The target is an HMA domain-containing protein from Campylobacterales, possibly a single domain of it: MKKVLLSLAALVAVAGADQLVKLNVSGMTCPACVKNVKESLSEVKGVKESSVYLKEGRAEVKAAEGTKPEAMCDAIKQAGYGCKVVK

The starting antibody Fv, numbered sequentially along each chain: VH: QVQLVQSGAEVKKPGASVKVSCKASGYTFTFYYMNWMRQAPGQGLEWMGWIDTDDGSTTYADKFQGRVTFTLDTSISTAYMELSRLRSDDTAVYYCARSGWSSGGRPSRFNIWGQGTLVTVSS VL: DVVMTQSPLSLPVTLGQPASISCRSSQSLLNSNGRTRLHWYLQKPGQSPQLLIYLASNRKSGVPDRFSGSGSGTDFTLKISRVEAEDVGVYYCMQSLQSPFTFGQGTKLEIK

Modelled complex:
């Protein structure tokens, strides 16, 4: 019973499961840079939320399953900052 | 720099079809949705639909369902809008615009727009 | 369809004075995740539209501080604190909550 219910819930959850992508972001020197990075990330297909850490030079992005991490760095570079995906 | 460049103006007769191209540069084409709008002379903006540039799935506004087709050529980062059975009231400037994600897998705001393509339909 | 109604449709304004544009939707634009799916665009004479404000109140990068957006539910406002000559054009609100996405009729801002 519990396995069957979990399988049904897992099937629904798997169809919309989110991923967390970690990025190193260079060139952020001020709080306005954080806003620009968050805005650029929010324009990428599949990106749902982001947290940007100014002092650490990093970002964490919640995105839909199948969202390419490269798209996130592409967006950050369009904004004028450096970006690498953390593996 | 990020830009969308559309094909040139067209003059068509009623009953014909038109195909407008929209070439993307400065970003990876498949990372964003592509939307199409039109604007009749002296009028406001009208949304026509969108295409997912990765899997090719489309959504058309009901008004255009059955007459409009969105297609892609990802090898040259280009989206196409074809409108068939043209009428004089299809005379408008047609725009492509890039958008990002929103919850539910739908486009959000249009952050980059093409320059527009005037399509004139006259007998 | 969600109907978007702008007022005024014509807005003559004196340089350096404030301007305010209203947009009303026929239903709430608040998404279930707390985001308000309302955006503002400016179409300058002879140009394509450009994004100014997204999700009701977020100013797009590069847009001057004199532009601000506010409102929730069904009533939204775009404000320009001090109008400059480059602000001339037609302003559109748009909803992206439901297909079809719909625009307001436009508000033409002119310097008088």
């Amino acid at each position: 019973m519990k396995k069957v219910l979990l399988s049904l819930a897992a099937l629904v959850a798997v169809a919309g499961a989110d991923q967390l992508v970690k990025l190193n972001v260079s060139g952020m020197t001020c709080p306005a840079c954080v806003k620009n990075v968050k805005e650029s990330l929010s324009e990428v297909k599949g990106v749902k939320e982001s947290s940007v850490y100014l002092k650490e030079g990093r970002a964490e992005v919640k995105a839909a399953e199948g969202t390419k991490p490269e798209a996130m760095c592409d967006a950050i570079k369009q904004a004028g900052y450096g970006c690498k995906v953390v593996k | 720099q990020v830009q969308l460049v559309q094909s040139g103006a067209e003059v068509k007769k009623p009953g014909a079809s038109v195909k407008v191209s929209c070439k993307a540069s400065g970003y990876t084409f498949t990372f964003y949705y592509m939307n199409w709008m039109r604007q009749a002379p002296g009028q406001g903006l009208e949304w026509m639909g969108w295409i997912d540039t990765d899997d090719g799935s489309t959504t058309y506004a009901d008004k255009f369902q059955g007459r409009v087709t969105f297609t892609l050529d990802t090898s040259i980062s280009t989206a196409y809008m074809e409108l068939s059975r043209l009428r004089s009231d299809d005379t408008a400037v047609y725009y492509c615009a890039r958008s990002g994600w929103s919850s539910g897998g739908r486009p959000s705001r249009f952050n980059i727009w093409g320059q527009g393509t005037l399509v004139t339909v006259s007998s | 369809d969600v109907v978007m109604t702008q007022s005024p449709l014509s807005l003559p304004v004196t340089l350096g004075q404030p301007a305010s544009i209203s947009c009303r939707s026929s239903q709430s634009l608040l998404n279930s995740n707390g985001r308000t799916r309302l955006h503002w665009y400016l179409q300058k004479p002879g140009q394509s539209p450009q994004l100014l404000i997204y999700l009701a109140s977020n100013r797009k990068s590069g847009v001057p501080d004199r532009f601000s957006g506010s409102g929730s539910g069904t009533d939204f406002t775009l404000k320009i604190s001090r109008v400059e000559a480059e602000d001339v054009g037609v302003y559109y609100c748009m909803q992206s909550l439901q297909s079809p996405f719909t625009f307001g009729q436009g508000t033409k801002l002119e310097i008088k």

Every structure and outcome here is a prediction, with no measurement behind it.

VH R109, in CDR-H3, hydrogen-bonds to target S42. What does the edit R109N do?

Predicted binding is greatly reduced, and the starting design remains the running best. No reliable pose emerges, but the short, neutral asparagine probably lacks the reach and charge that suit this acidic target helix.

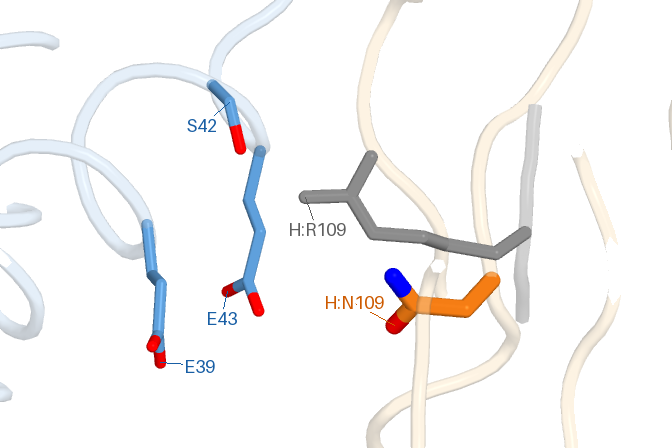
VH R109N with target E39, S42 and E43, showing the old side chain in gray, the new in orange and target residues in blue. Here and below, any dashes link polar atoms that lie close in one sampled model; the discussion ignores those that don't recur across predictions.

VH Y33, in CDR-H1, rests against target K45. How does Y33D fare?

It improves predicted binding and joins the running best. The aspartate forms a salt bridge with target K45, as VH D52 already does. Pairing these charges seems to outweigh the loss of a hydrogen bond between VH T28 and target D74.

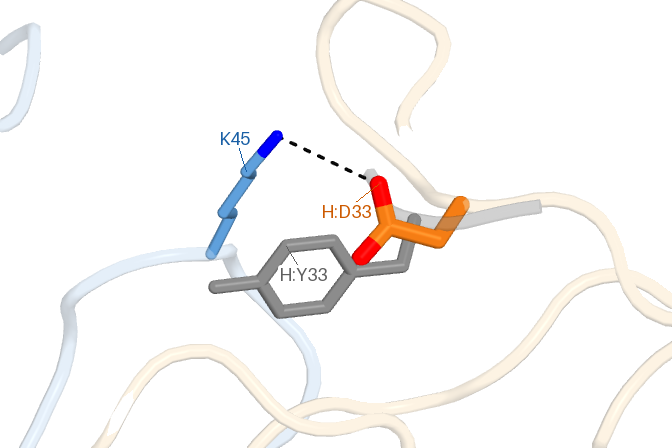
VH Y33D beside target K45.

VH G100, in CDR-H3, only grazes target E43. What happens with G100V?

Predicted binding is sharply reduced, so glycine stays. The variant cannot be placed on the target with confidence. A branched side chain may crowd the interface or disfavor a backbone shape that glycine allows.

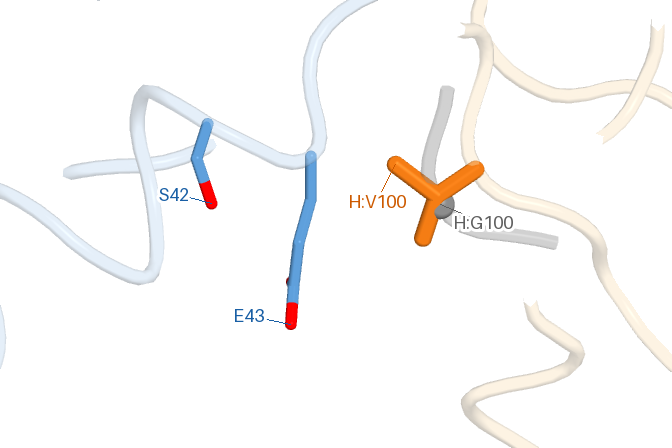
VH G100V with target S42 and E43.

VH F31, in CDR-H1, lies against target E70, A71 and D74. What follows from F31E?

The edit greatly reduces predicted binding and is dropped. There is no dependable pose to inspect, but glutamate probably gives up the ring's packing while bringing negative charge to an already acidic patch.

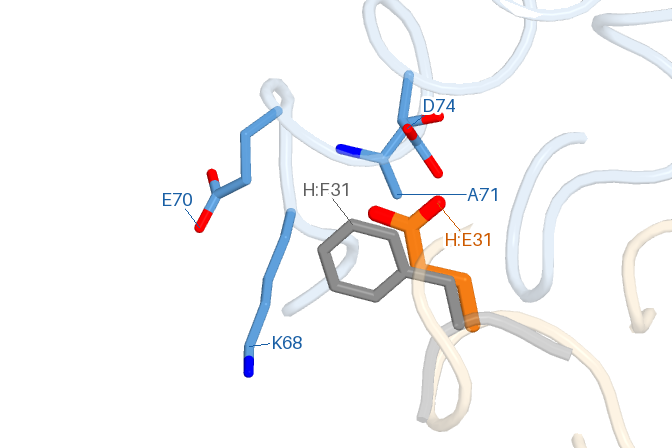
VH F31E laid onto the earlier design's pose, with target K68, E70, A71 and D74.

This trial returns to VH G100 and its faint contact with target E43. How does G100E compare with the running best?

Predicted binding is again greatly reduced, with no trustworthy pose. Repulsion from target E43 may contribute, but since neutral valine also fares badly, a need for glycine's small size or flexibility is the simpler inference.

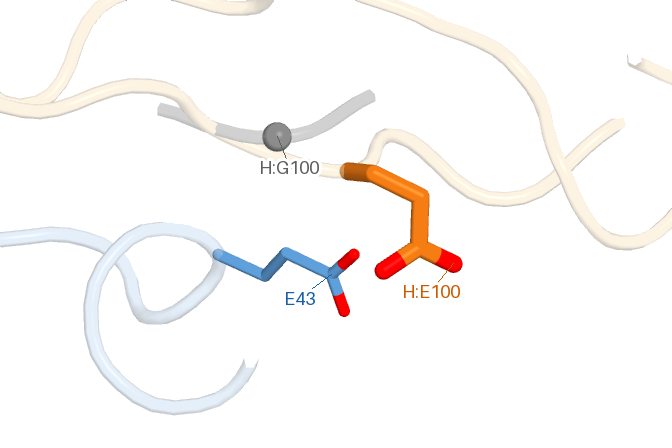
VH G100E beside target E43.

VL R59, in CDR-L2, just brushes target E39. What is the effect of R59S?

Predicted binding is essentially unchanged, and the running best keeps arginine. The serine's backbone hydrogen-bonds to target K35, while VL Y54 loses its hydrogen bond to target E39. These changes may offset each other, or the side chain may matter little.

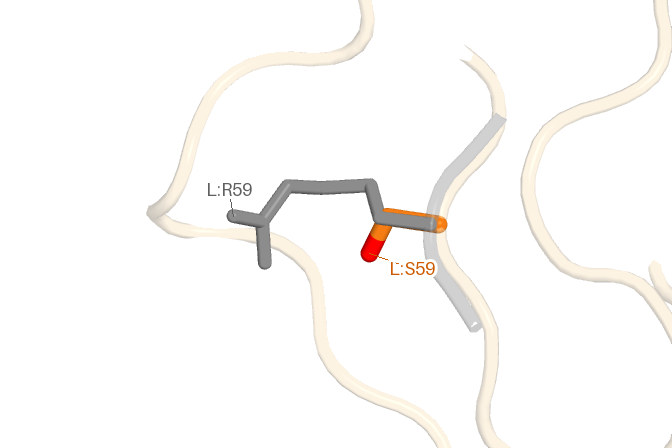
VL R59S, with no target residue close enough to be drawn.

VH S99, in CDR-H3, has no consistent contact with the target. What does S99D bring?

It brings greatly reduced predicted binding and no reliable pose, so serine stays. The contacts do not explain this. An added charge might disturb the loop or be repelled by the target's acidic surface.

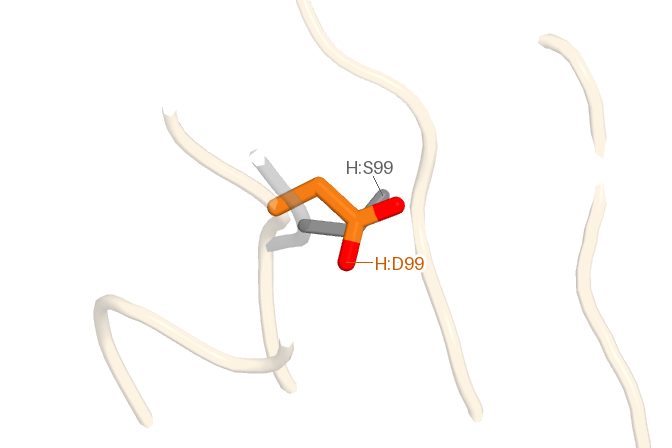
VH S99D laid onto the earlier design's pose, with no target residue near enough to be drawn.

VH N111, in CDR-H3, sits against target E43 and hydrogen-bonds to it. How does N111Y turn out?

Predicted binding is reduced, and the edit is left behind. Tyrosine contacts target E39 and E43 but lacks the asparagine's hydrogen bond, and VL Y54 loses its own to target E39. Extra bulk appears a poor trade for polar bonds to these glutamates.

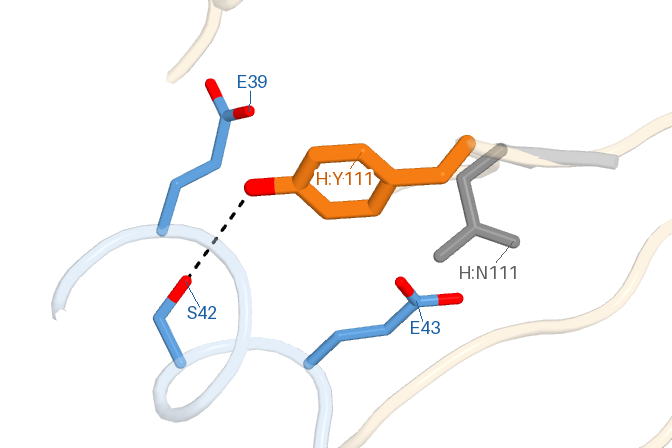
VH N111Y with target E39, S42 and E43.

In the running best, VL K60 of CDR-L2 makes only glancing contact with target E39. What comes of K60E?

Predicted binding is strongly reduced, so lysine stays. No convincing pose is found. Reversing the charge near target E39 and E43 probably causes repulsion, which needs no close contact.

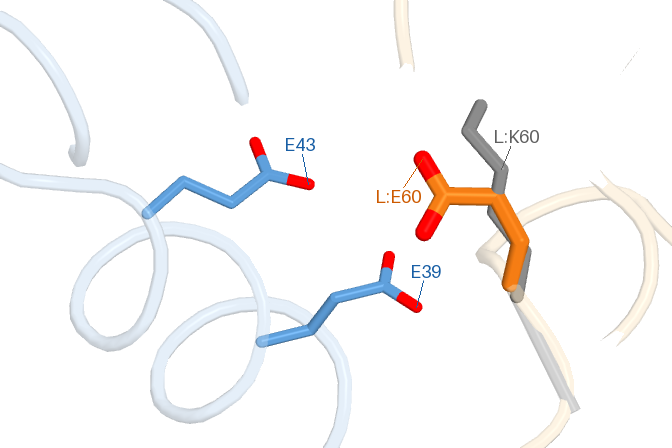
VL K60E laid onto the earlier design's pose, with target E39 and E43.

VH W101, in CDR-H3, leans on the target loop at K45 and G46. What does W101Y do?

Predicted binding is improved, and the edit is carried forward. Tyrosine still contacts target K45, and its backbone hydrogen-bonds to that of target E43, although VL R35 loses its bond to the backbone of target K48. The smaller ring may let the main chains approach more closely.

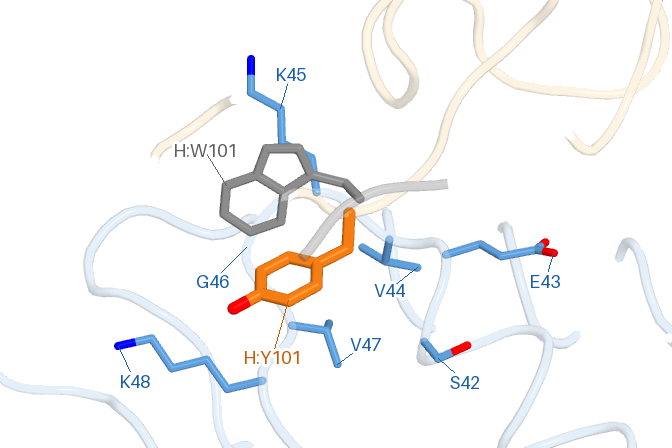
VH W101Y with target residues S42 through K48.

VH S103, also in CDR-H3, makes no lasting contact with the target. How does S103G fare?

Predicted binding is greatly improved, making this the running best. Backbone-to-backbone hydrogen bonds now join VH G103 to target V47 and VH G104 to target G46. VH Y101 gains contact with target V44, and VL R35 regains its bond to target K48, while VH R98 loses a salt bridge with target E43. Glycine's flexibility probably lets the loop settle along the target's main chain.

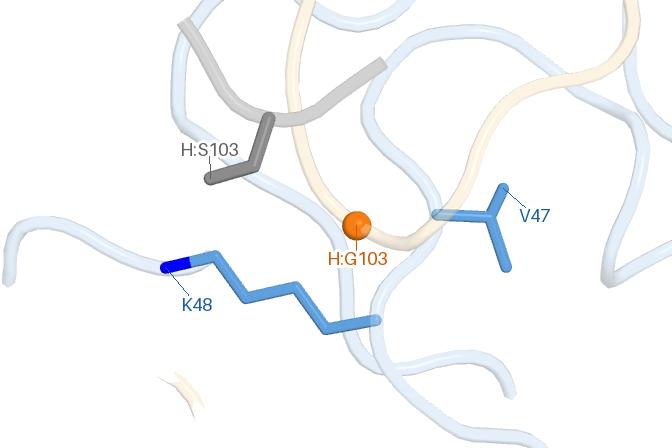
VH S103G, with the old binder laid onto the new pose beside target V47 and K48.

VH Y101 now lies across target E43, V44 and K45, with a backbone-to-backbone bond to E43. What happens with Y101D?

The result is greatly reduced predicted binding, so tyrosine stays. Aspartate keeps the backbone bond and the contact with target K45, and bonds to the backbone of target G46, but no longer packs against target E43 or V44. Among other shifts, VH G104 loses its bond to target G46 and VL K60 its salt bridge with target E39, while VH R98 regains its bridge with target E43. Since tryptophan also serves here, aromatic packing seems to matter.

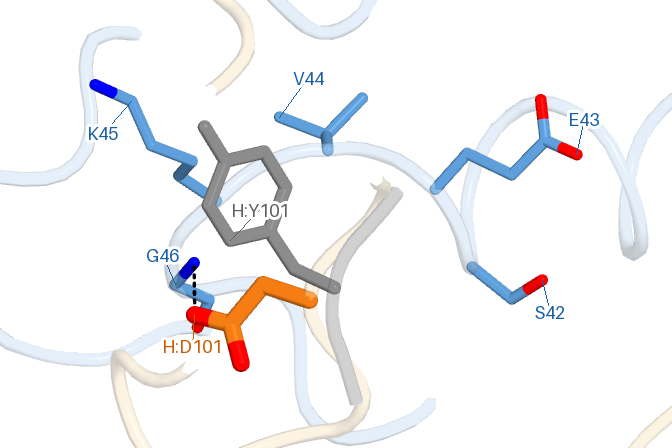
VH Y101D with target residues S42 through G46.

VL R59 now holds its positive charge close to that of target K35. What follows from R59I?

Predicted binding is about unchanged, and the edit is not kept. Isoleucine removes the like-charge pairing, and its backbone hydrogen-bonds to target K35. Together with the serine trial, this suggests that the side chain here counts for little.

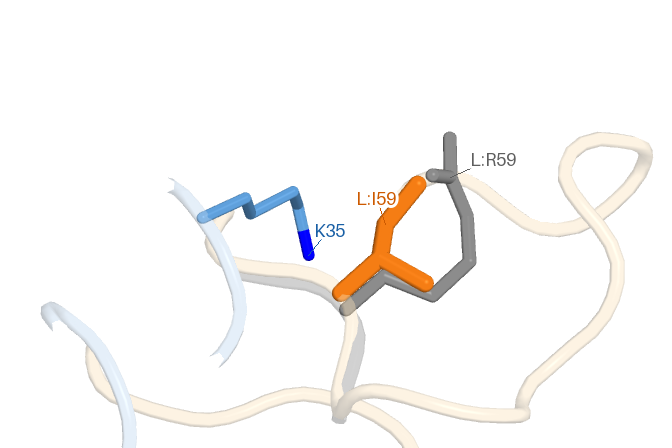
VL R59I beside target K35.

VL S61, in CDR-L2, hydrogen-bonds to target N36 and, through its backbone, to target E39. What is the effect of S61L?

It leaves predicted binding essentially unchanged, and serine stays. Leucine rests against target N36 and keeps the backbone bond, while VH R109 loses its hydrogen bond to target S42. The new packing may compensate for the lost polar contacts.

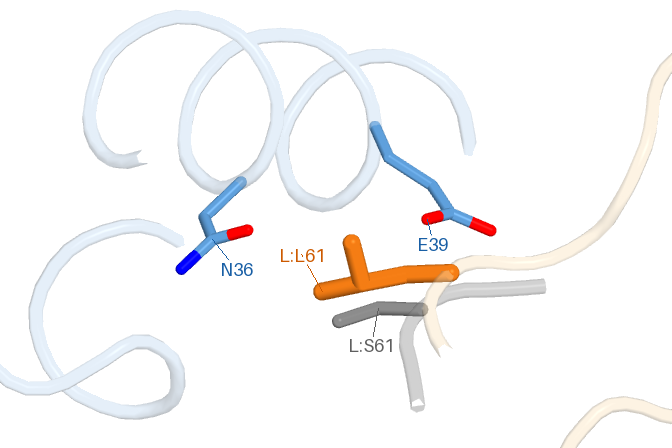
VL S61L with target N36 and E39.

Starting from the same VL S61, bonded to target N36 and E39, how does S61R turn out?

Once more predicted binding is about unchanged, and the running best stands. Arginine lies against target N36 and preserves the backbone bond. VH R98 replaces VH R109 in a salt bridge with target E43, and VL K60 loses its bridge with target E39. The backbone bond, shared by serine, leucine and arginine, may explain this tolerance.

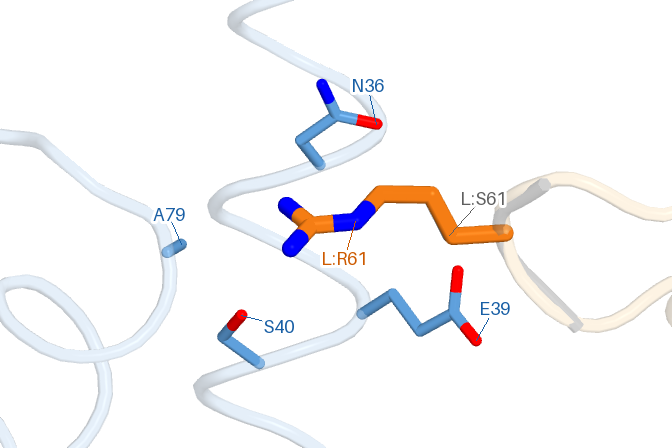
VL S61R with target N36, E39, S40 and A79.

The overall best design carries VH Y33D, W101Y and S103G, and its predicted binding is greatly improved over the start, with a confidently modelled interface: VH: QVQLVQSGAEVKKPGASVKVSCKASGYTFTFYDMNWMRQAPGQGLEWMGWIDTDDGSTTYADKFQGRVTFTLDTSISTAYMELSRLRSDDTAVYYCARSGYSGGGRPSRFNIWGQGTLVTVSS VL: DVVMTQSPLSLPVTLGQPASISCRSSQSLLNSNGRTRLHWYLQKPGQSPQLLIYLASNRKSGVPDRFSGSGSGTDFTLKISRVEAEDVGVYYCMQSLQSPFTFGQGTKLEIK

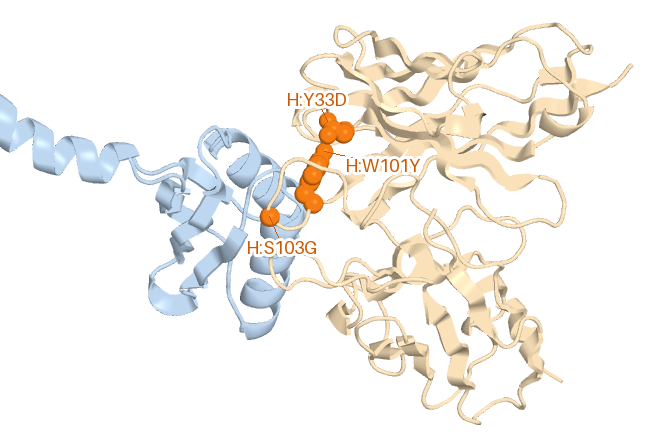
The final complex, with the target in pale blue, the binder in pale orange and the side chains that differ from the start as orange spheres.

Against this target, the predictions favor a CDR-H3 that pairs its backbone with the target's stretch from E43 to V47. That calls for an aromatic residue at VH 101, preferably tyrosine, and glycine at VH 100 and 103. They also favor complementary charges: aspartates at VH 33 and 52 for target K45, and VH R109 and VL K60 for target E43 and E39, with a small hydrogen-bonding residue at VH 111. VH F31 supplies a ring against the target helix bearing E70, A71 and D74.

VL 59 and 61 tolerate the side chains tried, without a clear gain. The predictions disfavor acidic residues at VH 31, 99, 100 and 101 and at VL 60, added bulk at VH 100 or 111, and a short neutral residue in place of VH R109.